Interviewer: The target is a PadR family transcriptional regulator from Nocardia: MNDHGEYISDDGNERASSTPAQSNRTWNPLRARRERNIRRVAAVLLALPDDRHFGYELARRAGISSGAAYPILWRMRADTWLQEGWEEEPSDRPPRRYYWLTVSGQRELTALLRAT

The starting binder is a nanobody, numbered sequentially along its chain: EVQLVESGGGVVQPGGSLRLSCAASGFTFSSYAMKWYRQAAGIERELIASINTDGYTFYVDSVKGRFTISRDNSENTMYLQMNSLRAEDTGLYYCAKPPYPGGLIEFFLDFKDYWGQGTLVTVSS

In silico complex, binder last:
């Protein structure tokens, strides 16, 4: 049987359970920048894998804007590679959200950086 | 071959509860994070909850505190307990399996997950 990836998803929707299509990717500068930003965030997290991080600190250390960082952090939360928490002490501002790596996140992000 | 079969949907009143199930086969269930998506009429599917192999969970804000995702690896089954249901929770609910454990190359292409036919949840007064 041939490799998977012979099929292209129909307008971005799957119509049935199937193996994802991967064969029709082309160079896209926006995708390349997004992937680079993901790798930068991963590198910051893996440098301090036991730490709790605020999102703005992650963005700053990764050398990317907050607007670029927060979608990456949202997806990493969605894949359960990060967990989130909130400052426990009330203040005159909303509590800040912090993040830390899960065991699976550390494994998956390490594999990501090695795949370069 | 990957198969995901959702069940447990139905018609409930606002404030009611339902428990959805997802029976999985064709892959090593315990090795994959699993997800629930929902789709309201005229809207793209949205991720609502995830559970990984280590038991960590994720919920979108609109369901946090009301929905609980869980899994039973011995039964190859994932669950979604839905409490305090609201009219805006009406839709088709799909369980989903990512294509790879790492899935990062698909980072913003959520439509590459495997999913089943869905089970309908209707919340109406």
């Amino acid at each position: 049987m041939n490799d998977h990836g012979e099929y292209i998803s129909d307008d971005g929707n799957e119509r049935a359970s199937s193996t994802p299509a991967q064969s029709n990717r082309t160079w896209n500068p926006l995708r390349a920048r997004r992937e680079r930003n993901i790798r930068r965030v991963a590198a910051v997290l893996l440098a301090l894998p036991d730490d709790r991080h605020f999102g703005y600190e992650l963005a700053r250390r990764a050398g990317i804007s907050s607007g670029a960082a927060y979608p990456i952090l949202w997806r990493m939360r969605a894949d359960t590679w990060l967990q989130e928490g909130w400052e426990e002490e009330p203040s005159d501002r909303p509590p800040r959200r912090y993040y830390w790596l899960t065991v699976s996140g550390q494994r998956e992000l390490t594999a990501l950086l090695r795949a370069t | 071959e990957v198969q995901l079969v959702e069940s447990g949907g139905g018609v409930v009143q606002p404030g009611g509860s339902l428990r959805l199930s997802c029976a999985a086969s064709g892959f090593t269930f315990s090795s994959y994070a699993m997800k629930w998506y929902r789709q309201a009429a005229g809207i793209e599917r949205e991720l609502i909850a995830s559970i990984n192999t280590d038991g960590y969970t994720f919920y979108v804000d609109s369901v946090k505190g009301r929905f609980t995702i869980s899994r039973d690896n011995s039964e190859n089954t994932m669950y979604l307990q839905m409490n305090s249901l609201r009219a805006e929770d009406t839709g088709l609910y799909y369980c989903a399996k990512p294509p790879y454990p790492g899935g990062l190359i698909e980072f913003f292409l959520d439509f590459k997950d495997y999913w089943g036919q869905g089970t309908l949840v209707t919340v109406s007064s």

Designer: All structures and binding outcomes here are computer predictions, not measurements.

Interviewer: The first design carries G102Q and F111P in CDR3. G102 grazes target W81 and E108, while F111 has no steady contact. Does the pair strengthen the binder's hold?

Designer: Yes, predicted binding is far stronger, and this design becomes the parent. Q102 only brushes target E108 and A111, and P111 brushes target R75, but the pose shifts. Binder G103 gains a backbone hydrogen bond to target E108, binder I105 settles against target I38 and R39, and binder F107 leaves target I38 and R75. The gain may come from rearranging the loop, though neither substitution can be credited alone.

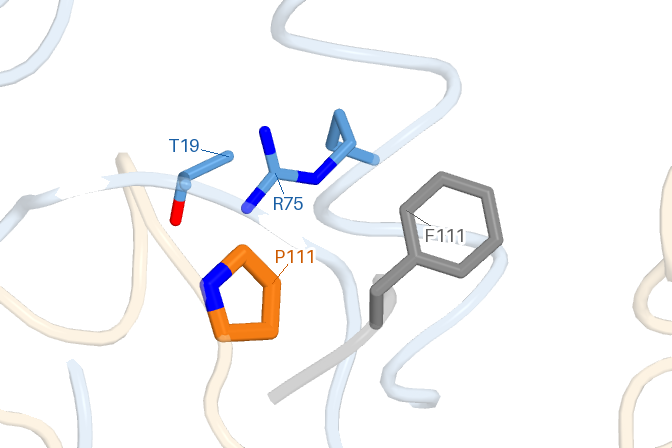
F111P near target T19 and R75, with the old binder laid onto the new pose, the old side chain gray, the new one orange and target residues blue. Only one of the repeated predictions is pictured each time, with dashes for its possible hydrogen bonds; a bond that most other predictions lack is treated as absent in the text.

Interviewer: In CDR2, F58 rests against target W74, R77 and A78. Tell me whether F58E leaves binding better or worse than the parent's.

Designer: Far worse in the prediction, with no reliable pose to inspect. Presumably a charged carboxylate cannot replace an aromatic ring against tryptophan, alanine and the hydrocarbon stem of arginine.

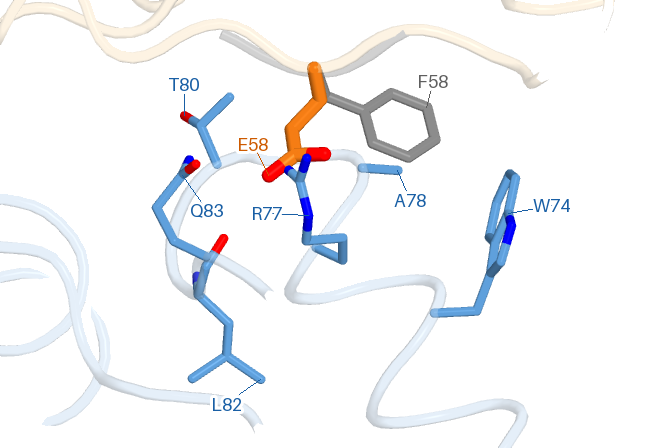
F58E laid onto the earlier pose, near target W74, R77 and A78.

Interviewer: In CDR3, F108 lies among target I38, R75, M76 and W81, with a backbone hydrogen bond to R75, while D113 skims target R15 and A16. What happens with F108H and D113W together?

Designer: Predicted binding deteriorates sharply. Neither new residue holds a steady contact, and the shifted pose costs binder N52 and D54 their hydrogen bonds to the target backbone. Histidine may be too polar for that largely hydrophobic pocket, but the two effects cannot be separated.

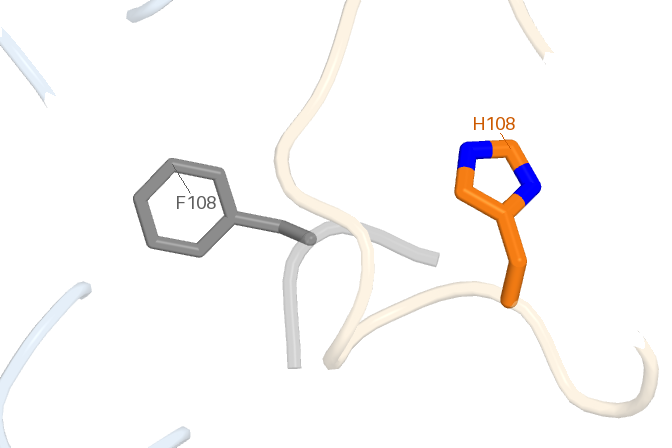
F108H, with the old binder laid onto the new pose and no target residue close enough to draw.

Interviewer: Y56 in CDR2 leans on target Q83 and T102. Does Y56R strengthen the hold?

Designer: No, modelled binding gets weaker. R56 still meets Q83 but not T102. The pose moves, and binder D54 and T57 lose their hydrogen bonds to target S104 and Q83, respectively. A flat ring probably supports this stretch better than a flexible, charged chain.

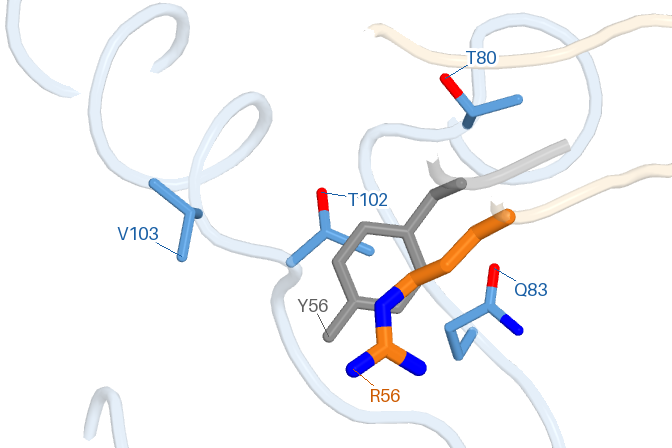
Y56R beside target T80, Q83, T102 and V103.

Interviewer: L109 in CDR3 lies along a target helix, against R31, R34, E35 and I38. Is binding better or worse with L109R?

Designer: Worse, as computed. R109 loses that packing and sits near the like charge of target R31, while binder K35 loses its salt bridge to target D79 as the pose shifts. Repulsion and lost hydrophobic contact are both plausible causes.

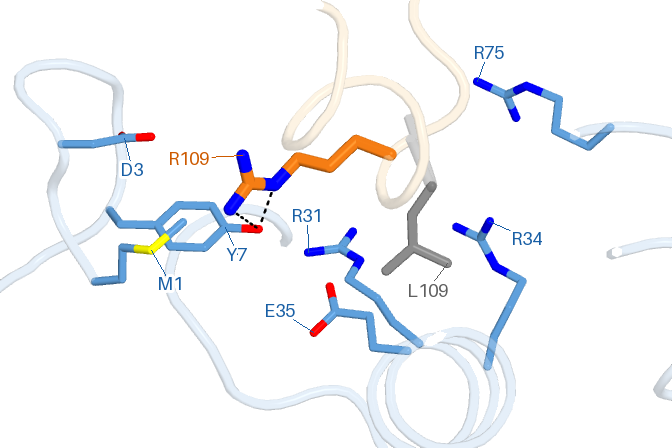
L109R with target residues including R31, R34, E35 and R75.

Interviewer: A33 in CDR1 makes no lasting target contact. What happens when the binder carries A33I?

Designer: Binding is predicted to improve, making this the new parent. I33 reaches target D79, so the larger side chain probably fills space that alanine leaves empty. In the adjusted pose, binder Y56 meets target T80 and the backbone of binder F107 hydrogen-bonds to target R75. These gains apparently outweigh lost CDR2 hydrogen bonds and binder K35 approaching the like-charged R75.

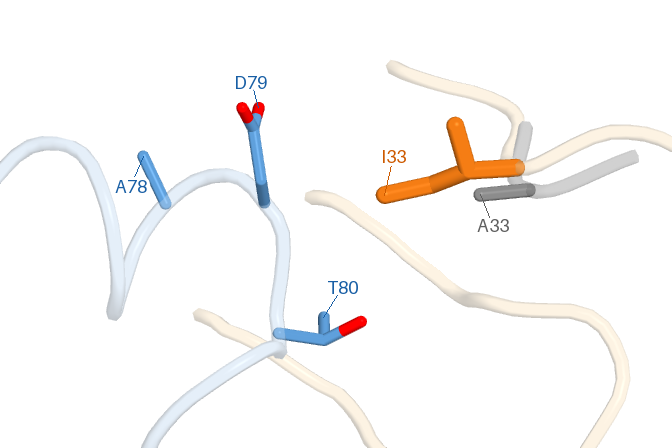
A33I beside target A78, D79 and T80.

Interviewer: N52 in CDR2 sits against target T80 and hydrogen-bonds to it and to target S104, while binder F108 occupies its pocket. Do N52S and F108L together strengthen binding?

Designer: No, it is expected to weaken. S52 still touches T80 but makes neither hydrogen bond, and L108 leaves the pocket for target E35. Serine may be too short and leucine the wrong shape; either could explain the decline.

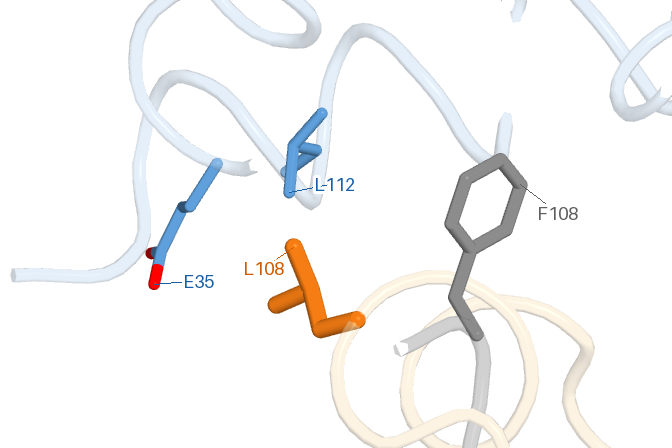
F108L near target E35 and L112, with the old binder laid onto the new pose.

Interviewer: P99 in CDR3 has no stable target contact in the parent. Tell me whether P99E makes binding better or worse.

Designer: Neither; predicted binding looks about equal, so the parent stays. E99 also finds no partner, which probably explains why the charge is tolerated. Binder F107 loses its backbone hydrogen bond to target R75 at no evident cost.

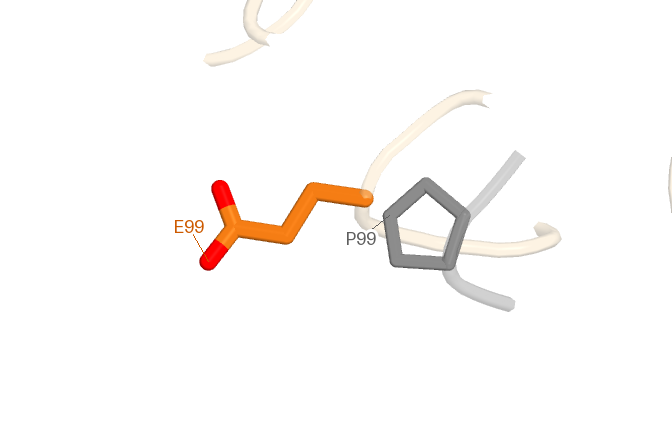
P99E, with no target residue near enough to draw.

Interviewer: Back at binder L109, against target R31, R34, E35 and I38, what happens with L109I?

Designer: Computed binding stays level, and the parent keeps leucine. Isoleucine touches the same residues. Set beside the arginine result, this suggests that the helix wants a hydrophobic side chain of this size but tolerates different branching.

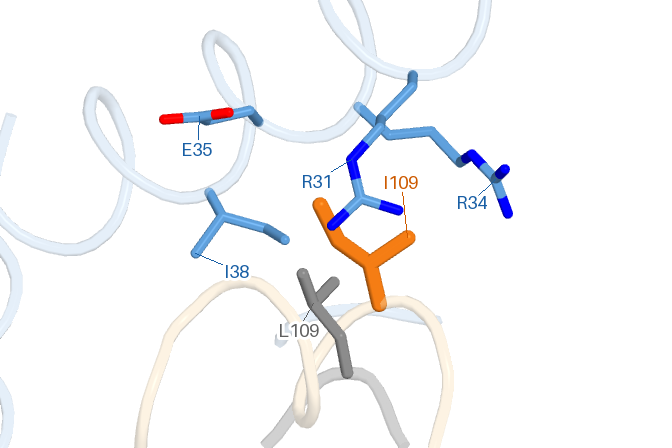
L109I beside target R31, R34, E35 and I38.

Interviewer: T57 in CDR2 makes a backbone hydrogen bond to target Q83, and P111 in CDR3 grazes target R75. Do T57D and P111N tighten the hold?

Designer: No, the modelled hold loosens. D57 loses that bond and only skims target T80 and Q83, while N111 still grazes R75. The shifted pose adds a salt bridge from binder D110 to target R31 but takes binder Y56 off target W100. Disturbing CDR2 or losing proline's rigidity could be responsible.

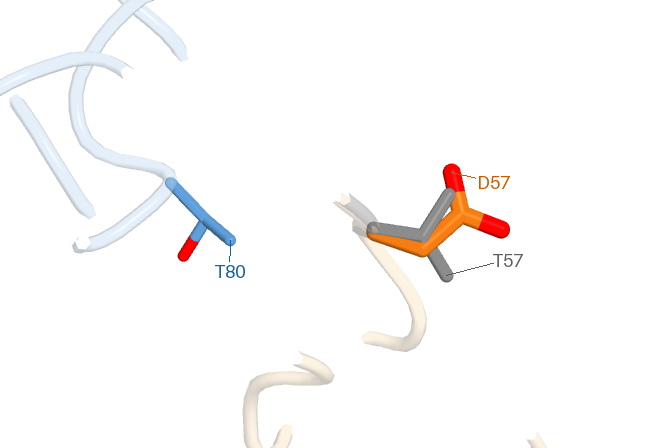
T57D near target T80, with the old binder laid onto the new pose.

Interviewer: Binder F108 nestles among target I38, R75, M76 and W81. Does F108N alone leave binding better or worse?

Designer: Worse, by the prediction. N108 merely brushes target D79, the pose changes, and binder K35 loses its salt bridge to D79. A small polar amide probably cannot fill the space the ring occupies.

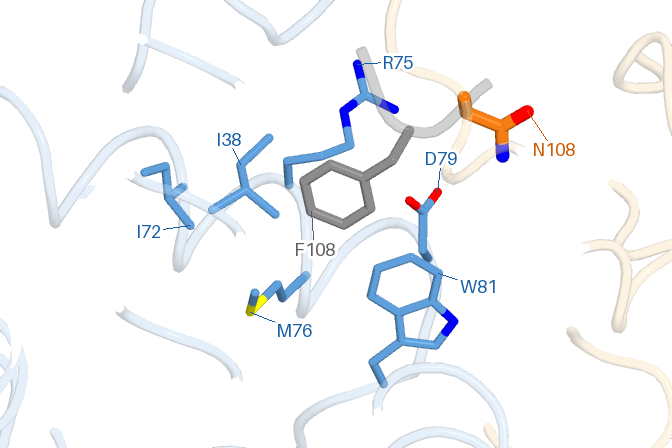
F108N with target I38, I72, R75, M76, D79 and W81.

Interviewer: What happens when that same pocket residue is replaced through F108L alone?

Designer: Binding is expected to deteriorate. L108 ends up against target E35 and L112, and the salt bridge from binder K35 disappears again. So leucine is unfavorable even without N52S. Hydrophobicity seems insufficient here, and the pocket likely prefers phenylalanine's broad, nonpolar ring.

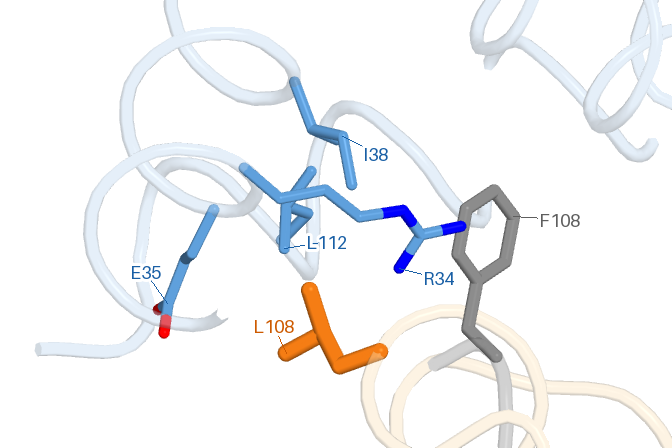
F108L near target R34, E35, I38 and L112, with the old binder laid onto the new pose.

Interviewer: Binder N52 hydrogen-bonds to target T80 and S104, and Q102 in CDR3 lightly touches target E108. Do N52D and Q102P strengthen binding?

Designer: No, predicted binding gets far weaker. The local contacts do not explain it, since D52 keeps both partners and P102 rests against target W81 and E108. Elsewhere, binder Y56 trades target Q83 and W100 for V103 and S104, and binder T57 loses its hydrogen bond. The added charge or a constrained CDR3 backbone might contribute.

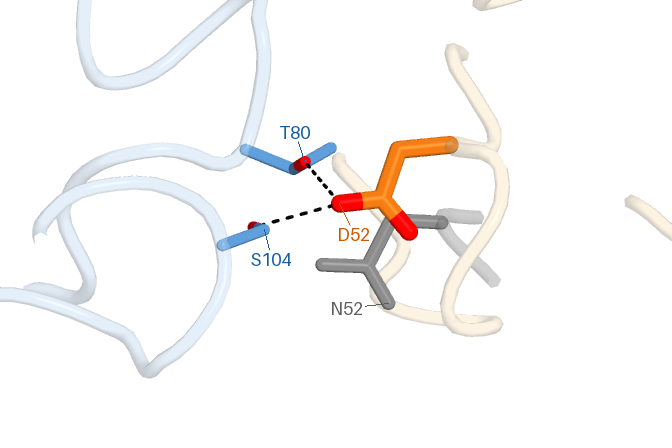
N52D beside target T80 and S104.

Interviewer: D113 in CDR3 has no steady contact in this parent. Tell me whether D113Y leaves binding better or worse.

Designer: Better, as modelled, and it becomes the parent. Y113 only grazes target A16, S17 and D79, and binder I105 leaves target R39 as the pose shifts. Such light contacts explain little, though removing a negative charge near D79 may help.

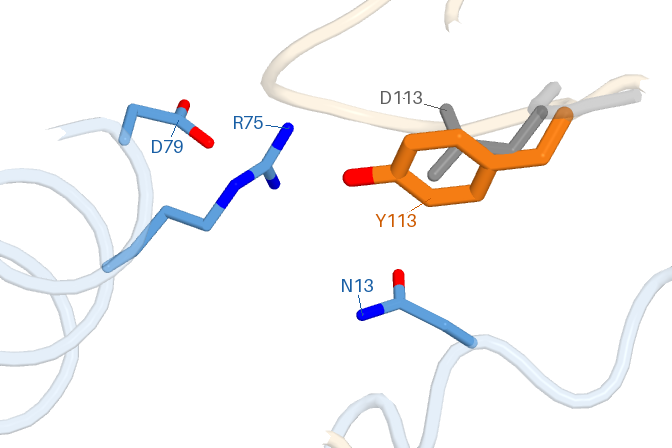
D113Y near target N13, R75 and D79, with the old binder laid onto the new pose.

Interviewer: Binder F58 still rests on target W74, R77 and A78. What happens when this parent carries F58E?

Designer: Predicted binding deteriorates severely, again without a trustworthy pose. The gains from A33I and D113Y apparently cannot offset putting a charge in place of this ring.

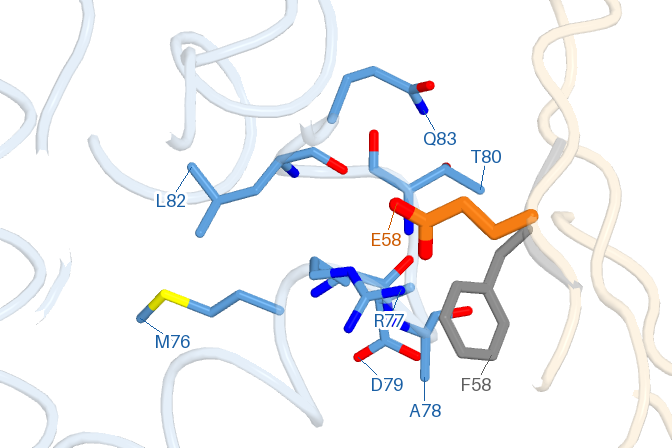
F58E laid onto the earlier pose, near target residues including M76, R77, A78 and D79.

Interviewer: Which design ranks highest overall?

Designer: The one carrying A33I, G102Q, F111P and D113Y. It has a confidently modelled interface and is predicted to bind far better than the start: EVQLVESGGGVVQPGGSLRLSCAASGFTFSSYIMKWYRQAAGIERELIASINTDGYTFYVDSVKGRFTISRDNSENTMYLQMNSLRAEDTGLYYCAKPPYPQGLIEFFLDPKYYWGQGTLVTVSS

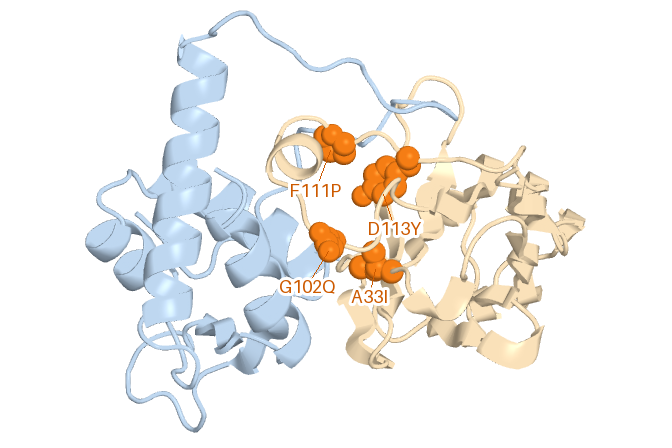
The final complex, with the target pale blue, the binder pale orange and side chains that differ from the start as orange spheres.

Interviewer: What does this target want from a binder?

Designer: The predictions favor two phenylalanine anchors: binder F58 against target W74, R77 and A78, and binder F108 among target I38, R75, M76 and W81. Beside them, they favor leucine or isoleucine at binder 109, tyrosine at 56 and isoleucine at 33. The best design also retains polar links from binder K35 to target D79, binder N52 to target T80 and S104, and the backbone of binder T57 to target Q83.

In CDR3, they favor Q102 with P111, plus Y113, perhaps for how these position the loop, while position 99 tolerates glutamate. They disfavor glutamate at binder 58, arginine at 56 or 109, and leucine or asparagine at 108. The pairs F108H with D113W, T57D with P111N, and N52D with Q102P also fare poorly, though the blame within each remains unresolved.